Designing a nanobody against ribosomal protein bS6m

How can a binder cover a surface where greasy and charged side chains lie side by side? This site on small ribosomal subunit protein bS6m mixes both across its strands and neighbouring loops. Burying nonpolar groups is generally favourable, while taking water away from polar ones carries a cost.

Target sequence: MPRYELALILKAMQRPETAATLKRTIEALMDRGAIVRDLENLGERALPYRISAHSQQHNRGGYFLVDFYAPTAAVESMVEHLSRDIDVIRGNIVKHPLTQELKECEGIVPVPLAEKLYSTKKRKK

Starting nanobody: QVQLQESGGGLVQPGGSLRLSCAASGTIISDIYMGWYRQAPGKERELVASIAGKGRTAYAESVEGRFTISRDNVKNTLYLQMNSLKPEDTAMYYCRDYYYNSWGQGTQVTVSS

All structures and binding outcomes here are computed predictions, and none is measured. Numbering is sequential along each chain, without an antibody scheme. Each candidate is made from the baseline, the best design so far.

What follows from p.Tyr100Leu in CDR3? The tyrosine rests against target Ile9, Pro48 and Tyr63, and hydrogen-bonds to Tyr63.

Prediction: The candidate scores above the start and becomes the baseline. Leucine keeps only the Pro48 contact, and binder Asp31 loses its salt bridge to target Arg45. These losses do not explain the gain.

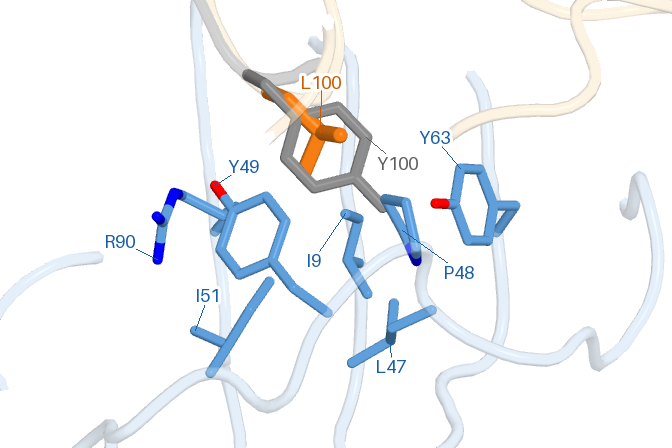
The p.Tyr100Leu edit, with the old side chain gray, the new one orange, and target residues including Ile9, Pro48 and Tyr63 blue. These views use one predicted model apiece and draw its polar contacts as dashes; the text follows the consensus of the predictions, so the two can differ.

How does p.Arg56Thr/p.Tyr99Trp/p.Leu100Gln fare? In CDR2, Arg56 forms a salt bridge with target Glu5, close to the target's positive Arg3. In CDR3, Tyr99 sits among target Ala7, Leu8, Ile9, Leu42, Tyr63 and Phe64, hydrogen-bonding to the Phe64 backbone, while Leu100 touches target Pro48.

Prediction: It scores far below the baseline. No reliable bound structure emerges, and the effects of lost charge, a larger ring and added polarity cannot be separated.

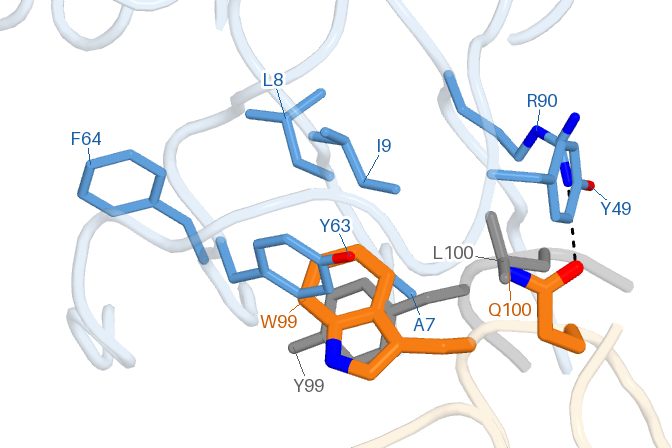
The p.Tyr99Trp/p.Leu100Gln edits with target Ile9, Tyr63 and Phe64.

What about p.Tyr33Phe/p.Tyr99Ala/p.Leu100Ile? Tyr33 in CDR1 lies against target Glu5, Leu65 and Val94 and hydrogen-bonds to Glu5. Binder Tyr99 covers the nonpolar patch around target Ile9, and binder Leu100 meets target Pro48.

Prediction: This candidate is predicted to bind far more weakly, and its placement is uncertain. Removing the ring at 99 is the most drastic chemical change, but no edit is isolated here.

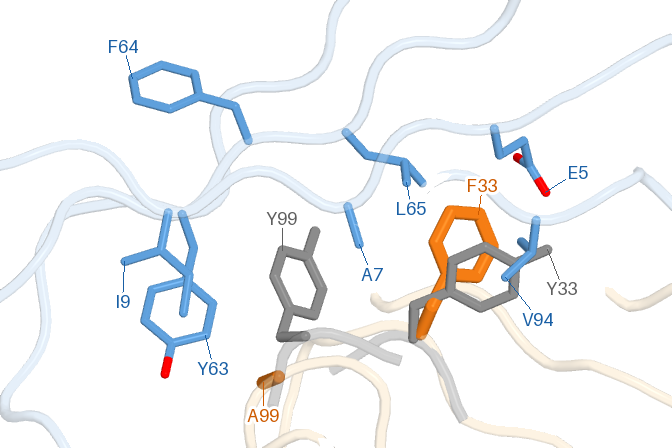
The p.Tyr33Phe/p.Tyr99Ala edits laid onto the earlier pose, with target Glu5, Ile9 and Leu65.

Where does p.Thr57Lys/p.Ala58Asn/p.Leu100Ile land? In CDR2, Thr57 has no consistent partner and Ala58 touches target Pro97. Binder Leu100 rests on target Pro48.

Prediction: It scores about level with the baseline and is not kept. Lys57 finds no lasting contact, Asn58 adds a hydrogen bond to target His96, and Ile100 adds a backbone hydrogen bond to target Arg90. Both proline contacts persist. The new bonds may merely replace bonds to water.

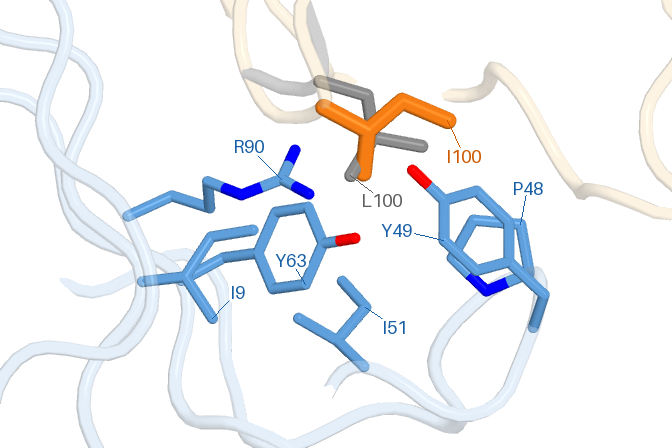
The p.Leu100Ile edit with target Pro48, Tyr63 and Arg90.

What does p.Ala58Phe do? The alanine offers just a methyl group to target Pro97.

Prediction: The nanobody is predicted to bind more tightly, so Phe58 joins Leu100 in the baseline. The ring contacts target Pro97 and Thr99, probably covering loop surface that alanine cannot reach.

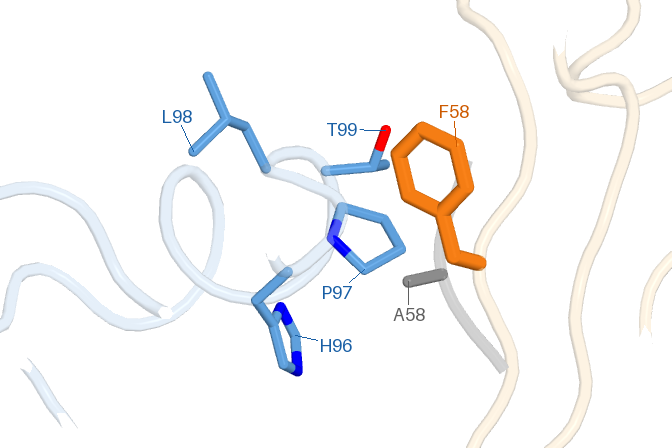
The p.Ala58Phe edit with target His96, Pro97 and Thr99.

How does the interface respond to p.Tyr33Lys? The tyrosine hydrogen-bonds to target Glu5 and leans on target Leu65 and Val94.

Prediction: The candidate scores far below the baseline, with no dependable binding arrangement. Lysine could pair with glutamate, but its flexible chain is probably a poor substitute for a broad ring.

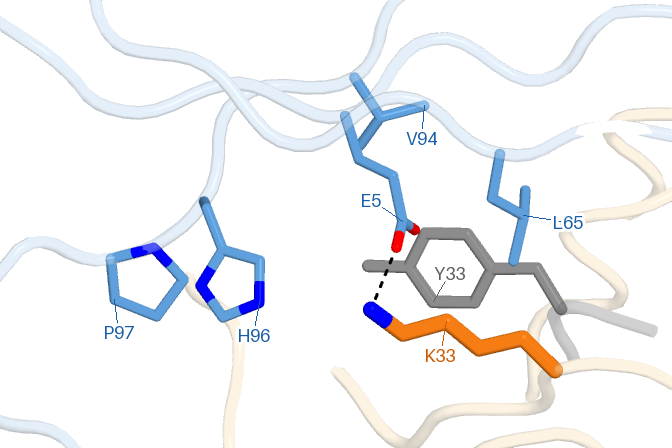
The p.Tyr33Lys edit with target Glu5, Leu65 and Val94.

What happens with p.Tyr99Arg? The tyrosine spans the target's nonpolar patch, including Ala7, Ile9, Leu42 and Tyr63.

Prediction: This version is predicted to bind much more weakly and cannot be placed with confidence. A likely cost is burying a charge among hydrophobic side chains.

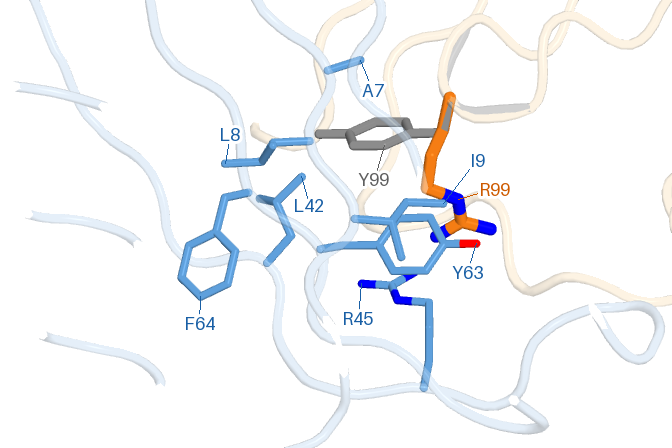
The p.Tyr99Arg edit laid onto the earlier pose, with target Ile9, Leu42 and Tyr63.

How does p.Tyr33His compare? It replaces the ring that contacts target Glu5, Leu65 and Val94.

Prediction: Histidine scores far below tyrosine, leaving no trustworthy contacts to inspect. Its smaller, more polar ring may cover the leucine and valine poorly.

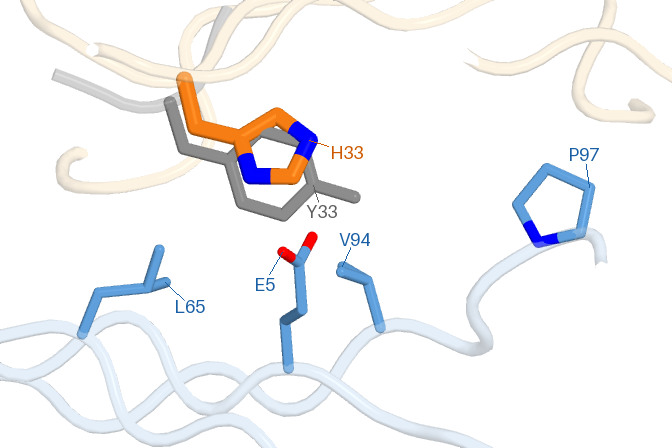
The p.Tyr33His edit with target Glu5, Leu65 and Val94.

What comes of p.Tyr99Thr? The old side chain lies across the target's Ile9 patch and bonds to its Phe64 backbone.

Prediction: The candidate is predicted to bind far more weakly, and no convincing complex results. Threonine is probably too short to fill the ring's space.

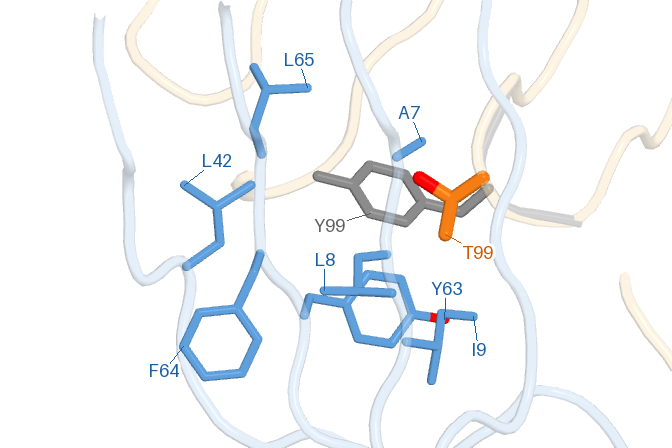
The p.Tyr99Thr edit laid onto the earlier pose, with target Ala7, Ile9 and Phe64.

How does p.Ser30Gln/p.Tyr98His/p.Tyr99Phe fare? Ser30 in CDR1 makes a backbone hydrogen bond to target Arg45. Tyr98 in CDR3 makes one to target Asn92 and touches target Val94. Binder Tyr99 occupies the nonpolar patch, bonded to the target's Phe64 backbone.

Prediction: It scores above the baseline, and all three edits carry forward. Gln30 and His98 retain their predecessors' contacts. Phe99 gives up the Phe64 hydrogen bond but keeps the packing, adding target Leu65 and a backbone bond to Asn92.

The nanobody also shifts. Its Phe58 trades target Thr99 for His96, its Leu100 gains a backbone bond to target Arg90, its Tyr33 loses the hydrogen bond to target Glu5, and its Arg56 no longer crowds target Arg3. Better overall seating may explain the gain, which cannot be assigned to any one edit.

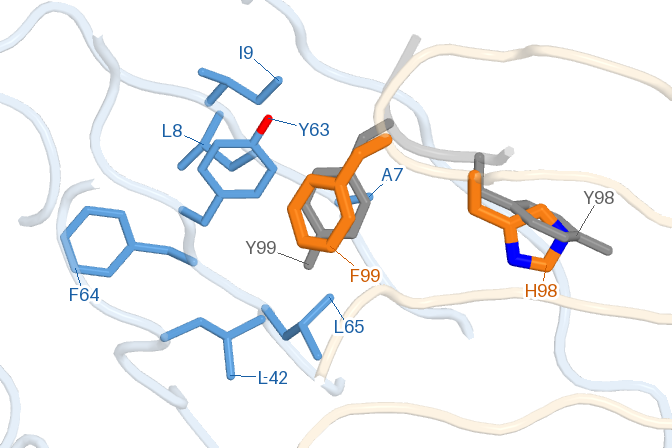
The p.Tyr98His/p.Tyr99Phe edits with target Ile9, Tyr63 and Leu65.

What does p.Phe99Ile do? The phenylalanine contacts target Ala7, Leu8, Ile9, Leu42, Tyr63, Phe64 and Leu65, with a backbone bond to Asn92.

Prediction: The result scores far below the baseline. Isoleucine keeps Ala7, Leu8 and Ile9 and touches target Arg90, but loses the rest. Binder Tyr33 also exchanges target Leu65 for His96. Hydrophobicity alone seems insufficient without the reach of a flat ring.

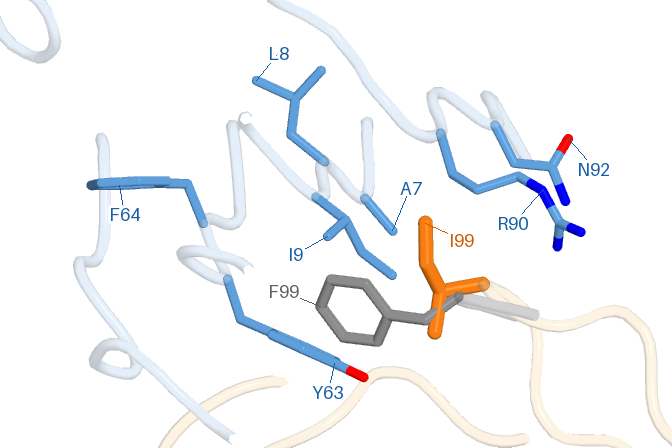
The p.Phe99Ile edit with target Ala7, Ile9, Tyr63 and Arg90.

What about p.His98Trp? The histidine sits against target Val94 and has a backbone hydrogen bond to target Asn92.

Prediction: With tryptophan, the nanobody is predicted to bind much more weakly, and its position is unresolved. Since tyrosine and histidine both fit here, the fused rings may be too wide.

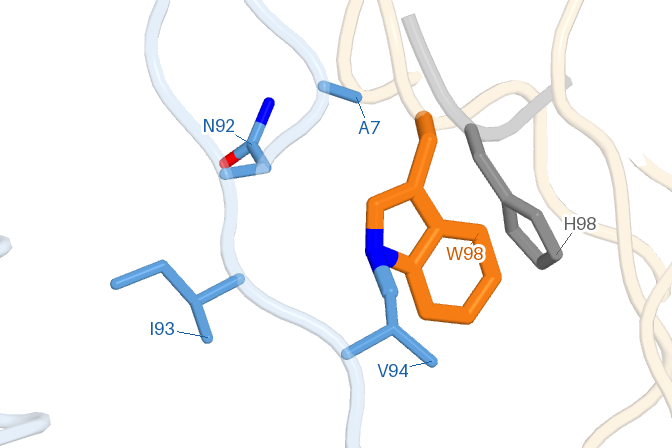
The p.His98Trp edit with target Asn92, Ile93 and Val94.

Where does p.Tyr33Trp/p.Phe58Asp/p.Leu100Phe land? Binder Tyr33 touches target Glu5, Leu65 and Val94; Phe58 covers target His96 and Pro97; and Leu100 meets target Pro48 and Arg90.

Prediction: It scores far below the baseline. Trp33 adds target Ala7, and Phe100 spreads over target Ile9, Pro48, Tyr49, Ile51 and Tyr63. Asp58 loses Pro97 and brings a negative charge near Glu5. Repulsion is a plausible cause, although the larger rings could also contribute.

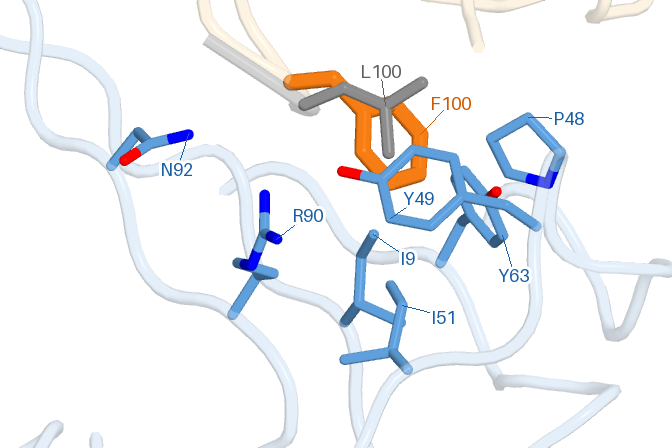
The p.Leu100Phe edit of this combination, with target Ile9, Pro48, Tyr49 and Tyr63.

What follows from p.Arg56Leu? In this baseline, the arginine forms salt bridges with target Glu5 and Glu40.

Prediction: The candidate is predicted to bind far more weakly. Leucine only grazes target Arg3. Binder Lys54 gains a backbone bond to Glu40, apparently too little to replace the charge pairing.

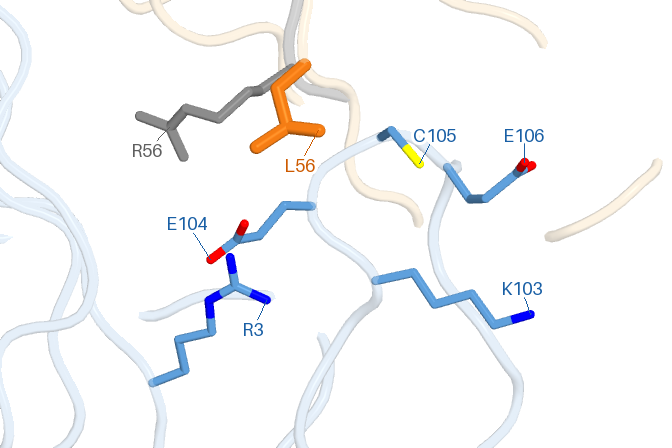
The p.Arg56Leu edit, with the old binder laid onto the new pose near target Arg3, Lys103 and Glu104.

How does p.Leu100Phe behave alone? The leucine touches target Pro48 and makes a backbone bond to target Arg90.

Prediction: Predicted binding is essentially unchanged, and Leu100 stays. The ring keeps Pro48 and adds target Ile9, Ile51 and Tyr63, but the Arg90 bond goes. Elsewhere, binder Arg56 gains a salt bridge to target Asp67, while binder Val2, Thr27 and Phe99 lose some packing. Gains and losses may cancel.

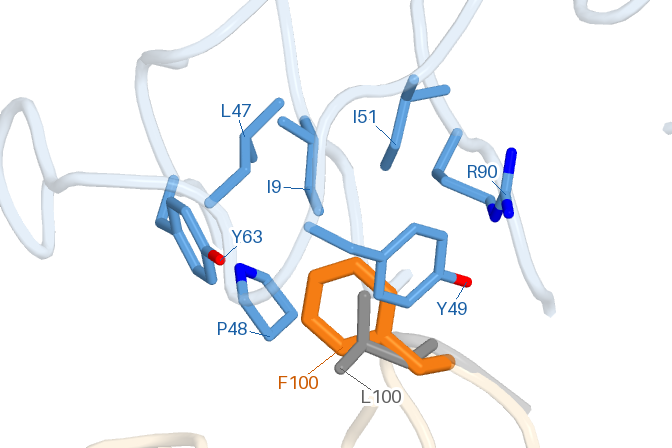
The p.Leu100Phe edit with target Ile9, Pro48, Ile51 and Tyr63.

What happens with p.Gly26Phe? This CDR1 glycine only brushes target Pro48.

Prediction: The edit scores below the baseline. Phe26 settles against Pro48, but the binder's framework Val2 loses its contact there. The ring may simply displace an existing partner while sacrificing glycine's flexibility.

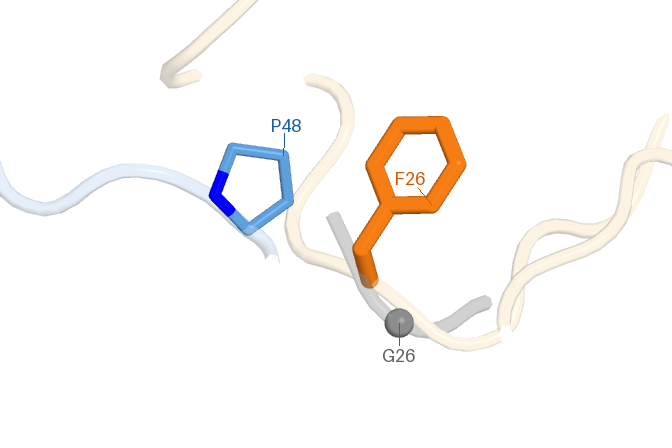
The p.Gly26Phe edit beside target Pro48.

How does p.Arg56Asn compare? The arginine pairs with target Glu5 and Glu40.

Prediction: This candidate is predicted to bind more weakly. Asparagine makes no persistent contact, suggesting that polarity cannot stand in for arginine's length and charge.

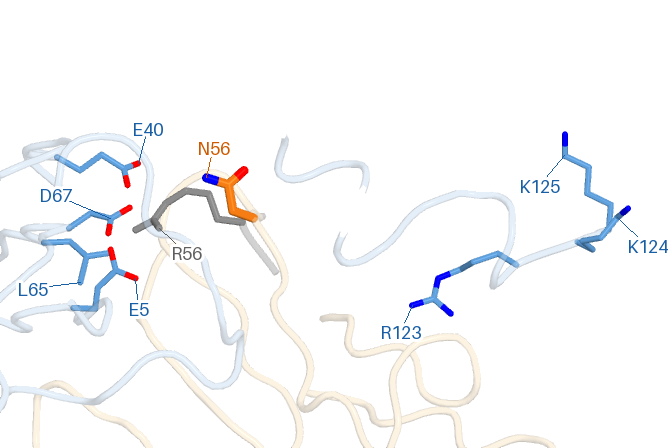
The p.Arg56Asn edit with target Glu5, Glu40 and Asp67.

What does p.Lys54His do? This CDR2 lysine makes only glancing contact with target Glu40.

Prediction: It scores about the same as the baseline and is not adopted. Histidine is equally peripheral, which probably explains the tolerance, although binder Phe99 loses its backbone bond to target Asn92.

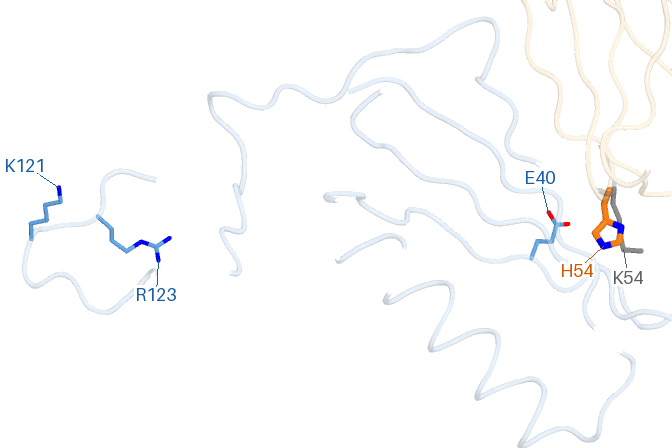
The p.Lys54His edit with target Glu40, Lys121 and Arg123.

How does p.Tyr33Lys fare on the current baseline? The tyrosine now rests against target Glu5, Leu65 and Val94 without a hydrogen bond.

Prediction: Lysine again scores far below tyrosine. It forms a salt bridge with Glu5 but loses Leu65 and Val94, and binder Phe99 loses its backbone bond to target Asn92. Nonpolar coverage appears to matter more here than charge pairing.

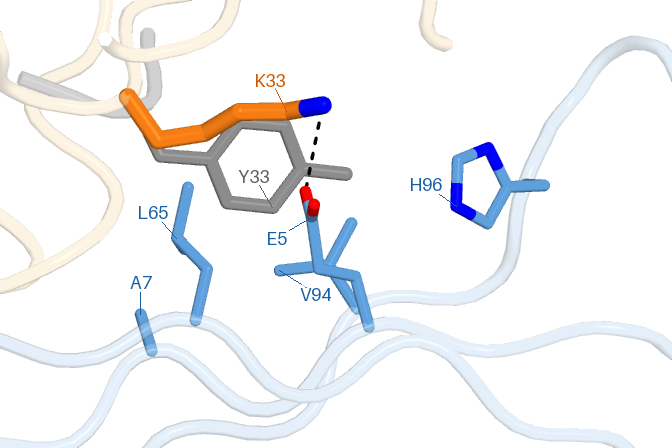
The p.Tyr33Lys edit with target Glu5, Ala7, Leu65 and Val94.

The best design overall carries p.Ser30Gln/p.Ala58Phe/p.Tyr98His/p.Tyr99Phe/p.Tyr100Leu. It is predicted to bind far more tightly than the start, with a confidently modelled interface.

Final nanobody: QVQLQESGGGLVQPGGSLRLSCAASGTIIQDIYMGWYRQAPGKERELVASIAGKGRTFYAESVEGRFTISRDNVKNTLYLQMNSLKPEDTAMYYCRDHFLNSWGQGTQVTVSS

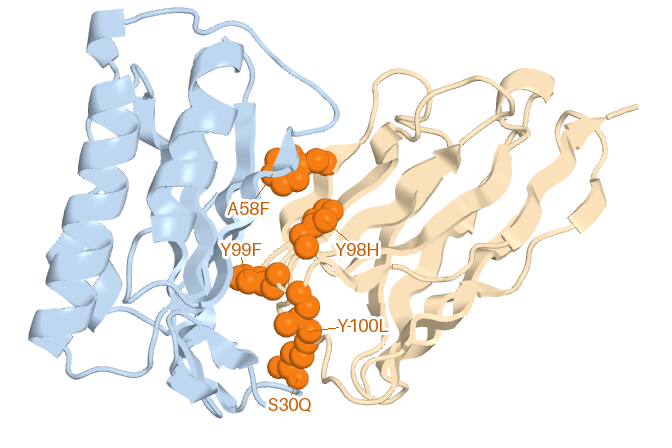
The whole final complex, with the target pale blue, the binder pale orange, and side chains that differ from the start as orange spheres.

The predictions favor two aromatic anchors on the target's strands: binder Phe99, or tyrosine, on the patch around target Ile9 and Tyr63, and binder Tyr33 over target Leu65 and Val94. Beside them, they favor a long, positive Arg56 facing target Glu5 and Glu40, and Phe58 against target His96 and Pro97. Binder position 100 accepts leucine or phenylalanine near target Pro48. Backbone bonds from binder 98 and 99 to target Asn92, and polar contacts from binder Gln30 and Asp31 to target Arg45, complete the modelled core.

The same predictions argue against charged or smaller replacements for the two anchor rings, tryptophan at binder 98, shorter neutral residues at 56 and a bulky ring at 26. They favor side chains that suit the local shape and charge, and an added contact alone is no assurance of a gain.